# Nanobody mutations against a Burkholderiales transcriptional regulator

The target is a transcriptional regulator from Burkholderiales: MDPNPIDQAAAIVGSKASLAHLLGVTRAAVGQWSDSGRRVPAEHCPRIEAATKGAVRCEDLRPDVPWQVLRCGPRATGDAVHVLEGGVNAVQAA

The starting nanobody, numbered sequentially along its chain, is: QVQLVESGGGLVQVGGSLRLSCVVSGSVSSLPYIGWYRQAPGKRREMVADIIGGSYIRYAGSVKGRFTISRDNAKKTSYLQMNNVKPEDTGVYYCRLKQYSTYWGQGTQVTVSS

A model of the two together, with the target as the first chain:
């Protein structure tokens, strides 16, 4: 029932042309992501999520990418025992 | 920190009208998505209408032409105008906001009596 994620994102930012401008790609590329079954490149997903204020999330755009790993912070090479004192603030996907 | 509160539900006769309101409060700067869903006893929650972005509006086929969704961004409020109601419109109506998370209200009961 829901429109595909690219159509939703385009509606939120204004148009497919506006979305393309935001991402530095052609309007035709955005059209292919919504119509022809080409997957949106994963590197564009965070900017789309931010532009839609999270109404369209990376997980909606590329469910094949394990975004959860980036959002929950690292299980730094294992469990918390290995990172007890490190104070490691793993950089989330940018 | 984000709350959605529905109101306006109640008893309405078949063919009558009712207007539901959903007020969004908390740390919300805009409504990139706002929607109305309903759940009848023993059935799954289903989409009734939503507004995506500035002006992309959708309706479930069963309510198109009878219900109207609208939004007042200044008041952070969405409305669902229900006209010519039918017995199958009976259920609990929920509003939904998508902004990094999905937020639901507590729901408001609509009962259509013959």
């Amino acid at each position: 029932m829901d429109p595909n994620p690219i159509d939703q994102a385009a509606a939120i930012v204004g148009s497919k042309a506006s979305l393309a401008h935001l991402l530095g790609v052609t309007r035709a590329a955005v059209g292919q992501w919504s119509d022809s079954g080409r997957r949106v490149p994963a590197e564009h997903c965070p900017r789309i999520e931010a532009a839609t204020k999270g109404a369209v999330r990376c997980e909606d755009l590329r469910p094949d990418v394990p975004w959860q790993v980036l959002r929950c912070g690292p299980r730094a090479t294992g469990d918390a025992v290995h990172v007890l004192e490190g104070g490691v603030n793993a950089v989330q996907a940018a | 920190q984000v709350q959605l509160v529905e109101s306006g539900g109640g008893l309405v006769q078949v063919g009558g009208s009712l207007r539901l309101s959903c007020v969004v409060s908390g740390s919300v700067s805009s409504l990139p998505y706002i929607g109305w869903y309903r759940q009848a006893p023993g059935k799954r929650r289903e989409m009734v209408a939503d507004i995506i972005g500035g002006s992309y509006i959708r309706y479930a086929g069963s309510v198109k032409g009878r219900f109207t969704i609208s939004r007042d961004n200044a008041k952070k409020t969405s409305y669902l105008q229900m006209n010519n109601v039918k017995p199958e419109d009976t259920g609990v109506y929920y509003c939904r906001l998508k902004q990094y998370s999905t937020y639901w209200g507590q729901g408001t009961q609509v009962t259509v009596s013959s």

All structures here are computer models, and all binding effects are predicted from them rather than measured.

## Ser29Glu + Arg58Ser

With Ser29Glu in CDR1 and Arg58Ser in CDR2, predicted binding is weaker than for the starting design. Ser29 only grazes target Lys53, whereas Arg58 hydrogen-bonds to the target's Met1 backbone, forms a salt bridge with its Asp2 and rests against its Pro3. The mutant cannot be placed reliably. Losing the arginine is a plausible cause, but the two mutations are not tested separately.

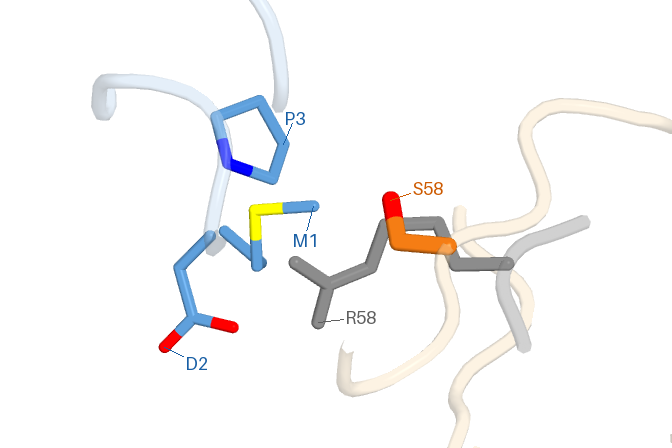
Arg58Ser is shown with the old side chain in gray, the new one in orange, and target Met1, Asp2 and Pro3 in blue. Here and below, any dashes link polar atoms that lie close in one sampled model; some don't hold up in repeat predictions, and the text doesn't count them.

## Gly53Lys

Gly53Lys, in CDR2 of the starting design, weakens the modelled interaction. The glycine sits just within reach of Ala11 and Ile12 on a target helix, and the lysine mutant has no dependable binding position. There may be too little room for a side chain.

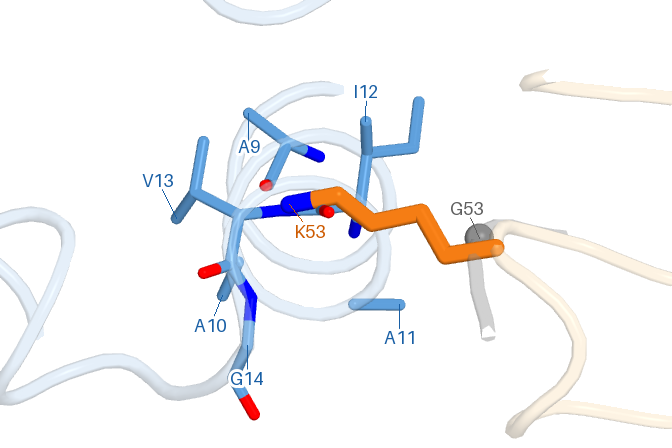
Gly53Lys is laid onto the earlier design's pose beside target Ala9 through Gly14.

## Gln99Tyr

The CDR3 mutant Gln99Tyr is expected to be a stronger binder and becomes the running best. Gln99 skims the target loop at Lys53, Gly54 and Ala55, while the tyrosine settles against Lys53. A broad ring probably suits the hydrocarbon stretch of that lysine, outweighing the contact lost between binder Tyr100 and target Glu49.

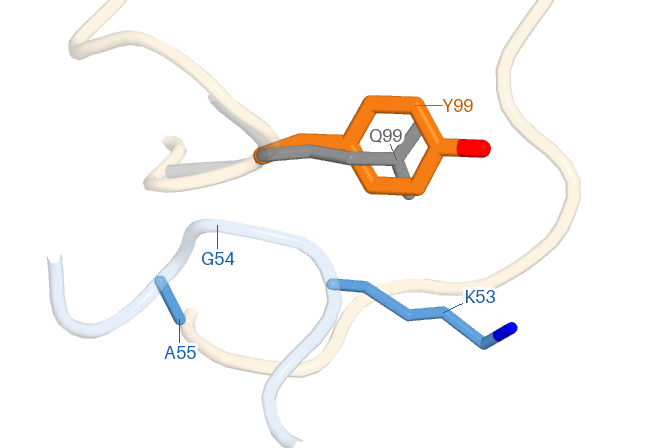
Gln99Tyr is shown with target Lys53, Gly54 and Ala55.

## Gly53Met

Predicted binding is much weaker when Gly53Met is added to the running best. The glycine's light touch on target Ala11 and Ile12 gives way to a complex of uncertain geometry. Methionine is neutral, so charge alone is unlikely to explain the earlier lysine result.

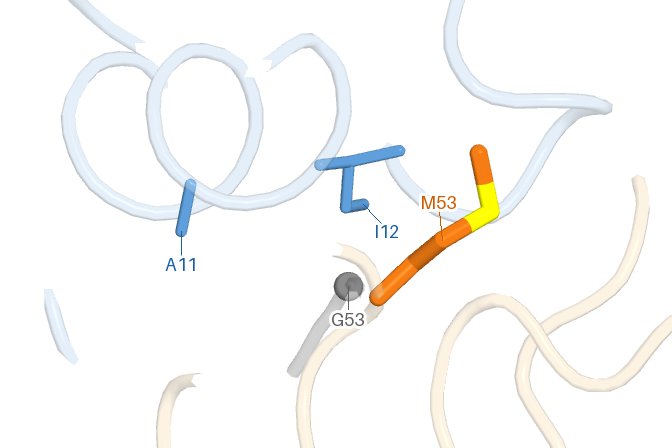
Gly53Met is overlaid on the earlier design's pose near target Ala11 and Ile12.

## Gly53Phe

Gly53Phe makes the modelled interaction much weaker. An aromatic ring might seem a match for the target's nonpolar Ala11 and Ile12, yet no trustworthy arrangement emerges. Matching hydrophobicity presumably offers little where a side chain does not fit.

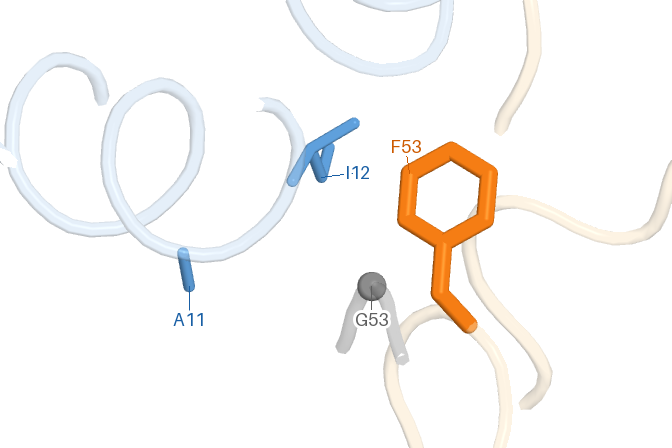
Gly53Phe is superimposed on the earlier design's pose with target Ala11 and Ile12.

## Tyr100Leu

With Tyr100Leu in CDR3, the nanobody is expected to be a much weaker binder. Tyr100 lies against target Lys53 and Gly54, shares backbone-to-backbone hydrogen bonds with them, and also bonds through its backbone to target Arg57. Leucine has the same backbone groups, but the mutant's placement is uncertain. The tyrosine side chain may hold those groups in register.

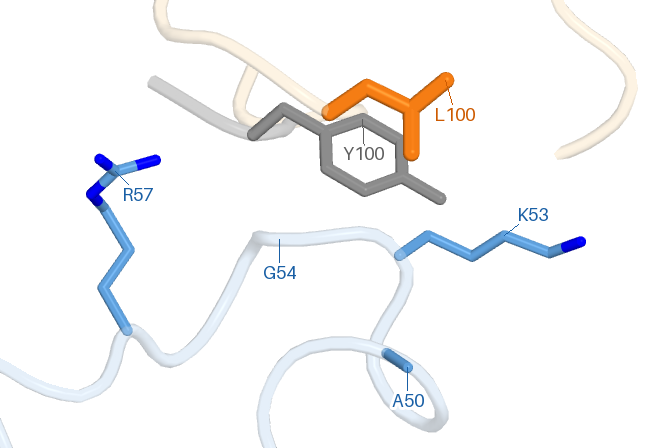
Tyr100Leu is shown among target Ala50, Lys53, Gly54 and Arg57.

## Pro32Lys + Lys98Phe

The modelled interaction gets far weaker with Pro32Lys in CDR1 and Lys98Phe in CDR3. In the running best, both positions contact target Ala55, and Pro32 also meets target Ile12. The mutant yields no reliable contacts to compare. Putting a charge on a nonpolar patch and a rigid ring in place of a flexible chain could each be costly, and neither can be singled out.

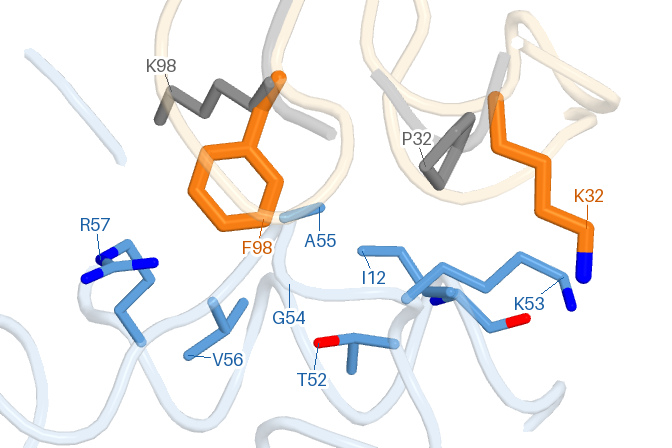
Pro32Lys + Lys98Phe is laid onto the earlier design's pose with target Ile12 and Thr52 through Arg57.

## Tyr56Phe

Tyr56Phe removes a hydroxyl from CDR2, and predicted binding is weaker. The tyrosine leans on target Ala11, while phenylalanine also reaches target Pro3, Asp7 and Gln8. However, binder Arg58 loses its hydrogen bond to the target's Met1 backbone. That loss may outweigh the wider packing, so a mutation's effects on its neighbours deserve checking.

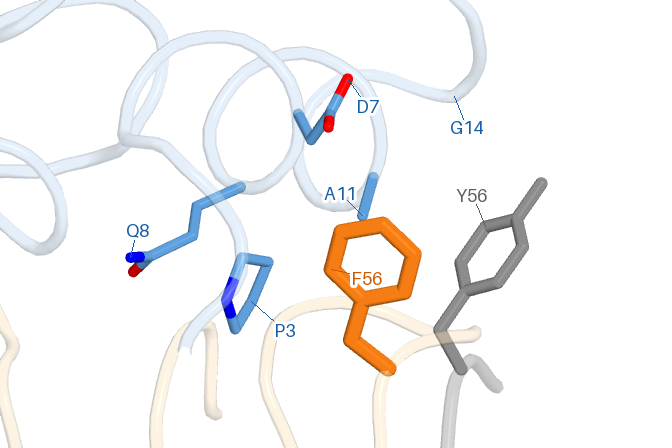
Tyr56Phe is shown with target Pro3, Asp7, Gln8, Ala11 and Gly14.

## Lys98Arg + Tyr100Arg

The CDR3 double mutant Lys98Arg + Tyr100Arg is expected to bind much more weakly. It alters both the lysine resting on target Ala55 and the tyrosine anchored to the same loop, and no convincing complex results. An arginine at position 100 could be repelled by target Lys53 and Arg57, although its effect is not isolated.

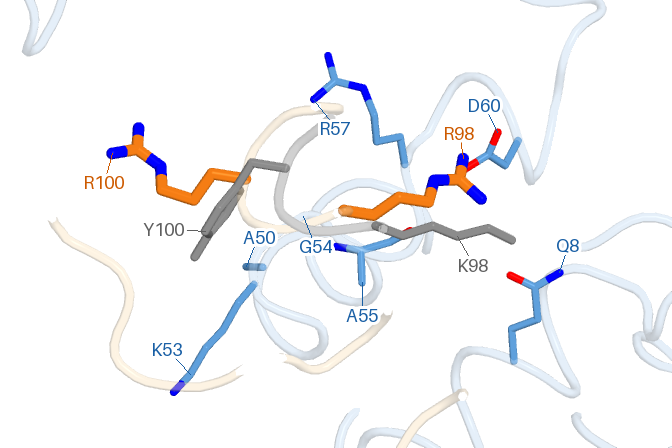
Lys98Arg + Tyr100Arg is shown with target residues including Gln8, Lys53, Ala55, Arg57 and Asp60.

## Tyr100Ile

Predicted binding becomes far weaker with Tyr100Ile. The tyrosine's hold on target Lys53, Gly54 and Arg57 is replaced by an ill-defined interface. Together with the leucine result, this suggests that hydrophobicity is not enough, and that the flat ring, its hydroxyl or both matter.

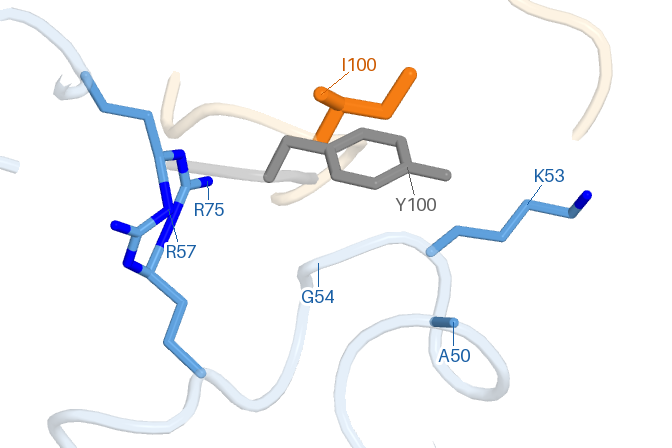
Tyr100Ile is shown with target Ala50, Lys53, Gly54, Arg57 and Arg75.

## Gly54Glu

Gly54Glu in the binder's CDR2 strengthens the modelled interaction and joins Gln99Tyr in the running best. Glycine and glutamate alike only brush target Ala11, and binder Pro32 loses its contact with target Ile12. The contacts do not explain the gain.

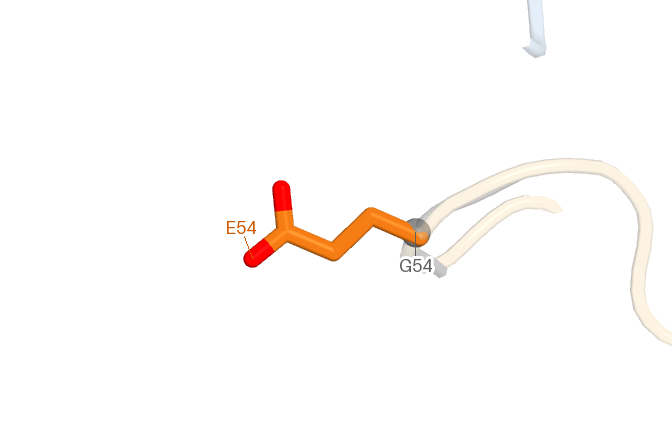
Gly54Glu is shown with no target residue close enough to be drawn.

## Ser29Asp + Tyr33Phe

With Ser29Asp + Tyr33Phe in CDR1, predicted binding is much stronger, and both mutations are carried forward. Position 29 trades a hydrogen bond to target Lys53 for a salt bridge. Tyr33 has only marginal contact with target Ala55, whereas Phe33 sits against target Asp2 and Gln8.

Elsewhere in the binder, Pro32 regains target Ile12, Ile52 picks up target Ala11, and Lys98 forms a salt bridge with target Asp2. Better charge pairing and a closer overall fit probably contribute, but the credit belongs to the mutations as a pair.

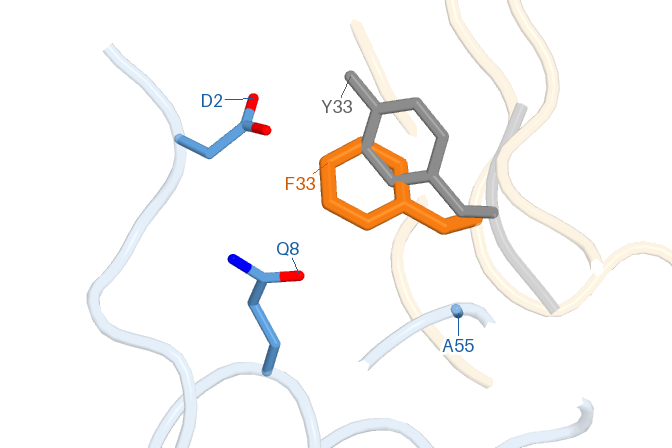
Tyr33Phe is shown with target Asp2, Gln8 and Ala55.

## Tyr100Pro

Tyr100Pro is expected to give a far weaker binder than the new running best. Proline touches target Arg57 but keeps none of the tyrosine's backbone hydrogen bonds, nor its packing against target Lys53 and Gly54. The salt bridges from binder Asp29 and Lys98 also disappear. Proline lacks an amide hydrogen and restricts the backbone, which probably spoils the pairing of the two loops, on top of removing the aromatic side chain.

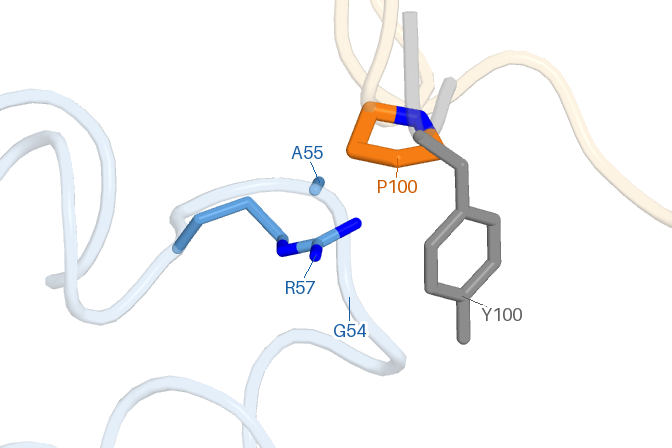
Tyr100Pro is shown near target Gly54, Ala55 and Arg57, with the old binder laid onto the new pose.

## Tyr56Lys

Tyr56Lys leaves predicted binding about the same and is not adopted. Lysine keeps the contact with target Ala11 and gives up the one with target Pro3, so the ring appears dispensable. Lysine and tyrosine both have a polar tip, which might explain why phenylalanine fares worse, though that mutation is made on an earlier design.

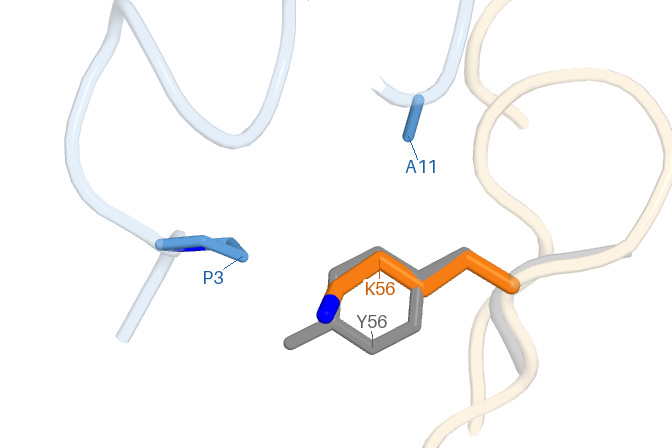
Tyr56Lys is shown beside target Pro3 and Ala11.

## Ser30Ala

The modelled interaction is essentially unchanged by Ser30Ala in CDR1, so the running best keeps serine. Alanine rests against target Lys53, which serine hardly reaches. Neither the hydroxyl nor this small added contact seems to count for much.

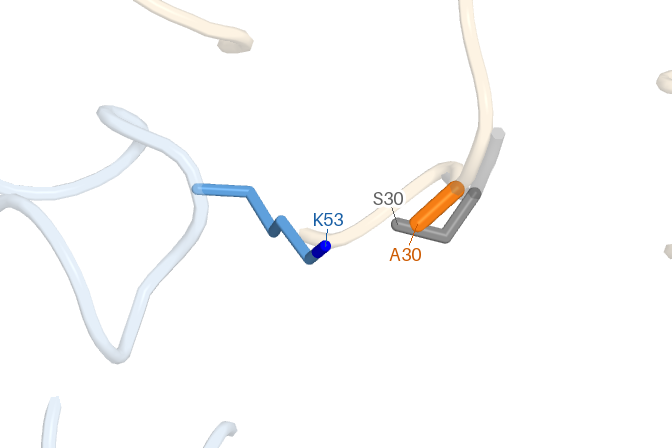
Ser30Ala is shown at target Lys53, with the old binder overlaid on the new pose.

## Arg96Tyr

Arg96Tyr in CDR3 makes predicted binding much weaker. Arg96 forms a salt bridge with target Asp2, while tyrosine finds no lasting partner. Binder Phe33 slips from target Asp2 toward Ala55, and binder Ile52 loses target Pro3.

In return, binder Arg58 bridges to target Asp2, binder Ser30 hydrogen-bonds to target Lys53, and binder Asp50 no longer sits near the like charge of Asp2. These changes apparently cannot replace the original charge pair and the packing around it.

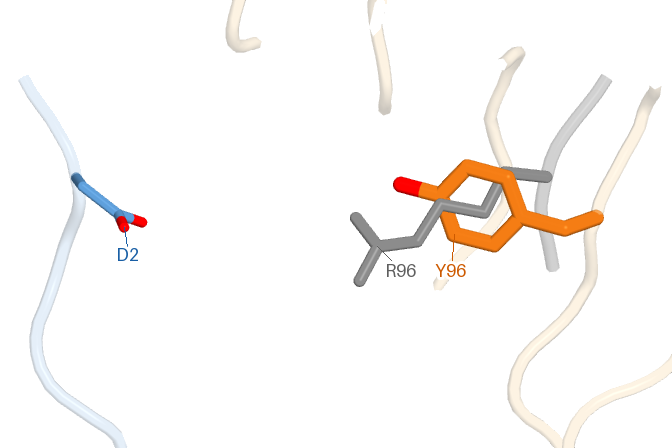
Arg96Tyr is shown with target Asp2.

## Gly53Val

The modelled interaction gets much weaker with Gly53Val. Where glycine fits beside target Ala11 and Ile12, the branched valine leaves the binding position unresolved. Lysine, methionine, phenylalanine and valine all lose ground here, suggesting either tight space or a backbone shape that only glycine adopts easily.

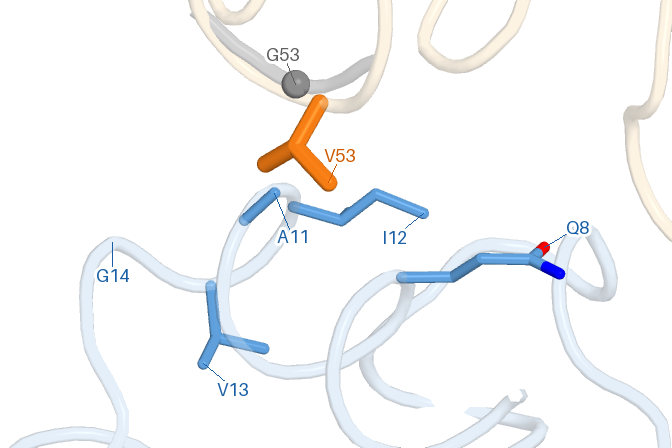
Gly53Val is laid onto the earlier design's pose with target Gln8 and Ala11 through Gly14.

## Ser29Asp + Tyr33Phe + Gly54Glu + Gln99Tyr

The best design overall carries these four mutations. Its interface is modelled with confidence, and it is expected to be a much stronger binder than the starting nanobody.

Its sequence is: QVQLVESGGGLVQVGGSLRLSCVVSGSVDSLPFIGWYRQAPGKRREMVADIIGESYIRYAGSVKGRFTISRDNAKKTSYLQMNNVKPEDTGVYYCRLKYYSTYWGQGTQVTVSS

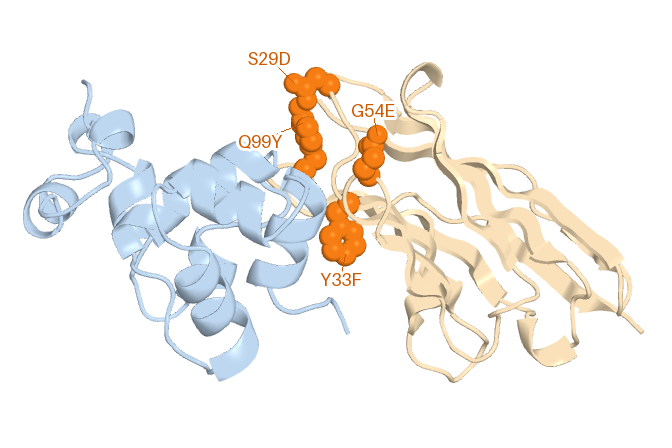
The whole final complex is shown with the target in pale blue, the binder in pale orange and the side chains that differ from the start as orange spheres.

The predictions favor a binder that holds two parts of this target. Along the target's Lys53 to Arg57 loop, they favor tyrosine at binder position 100 with its backbone free to hydrogen-bond, another tyrosine at 99, and Asp29 opposite the lysine. Binder Pro32 links this loop to target Ile12.

Near the target's N-terminus, they favor basic binder residues: Arg96 and Lys98 pair with target Asp2, and Arg58 bonds to the target's Met1 backbone. Lys98 also hydrogen-bonds to the target's Gln8 and Ala55 backbone. Binder Phe33 and Ile52 supply nonpolar packing, although Phe33 and Asp29 are supported only as a pair. Glutamate is favored at binder position 54 for unclear reasons, while 30 tolerates alanine and 56 tolerates lysine.

In the binder, the predictions argue against adding bulk at Gly53, putting an aliphatic residue or proline in place of Tyr100, giving up the Arg96 salt bridge, or swapping Tyr56 for phenylalanine.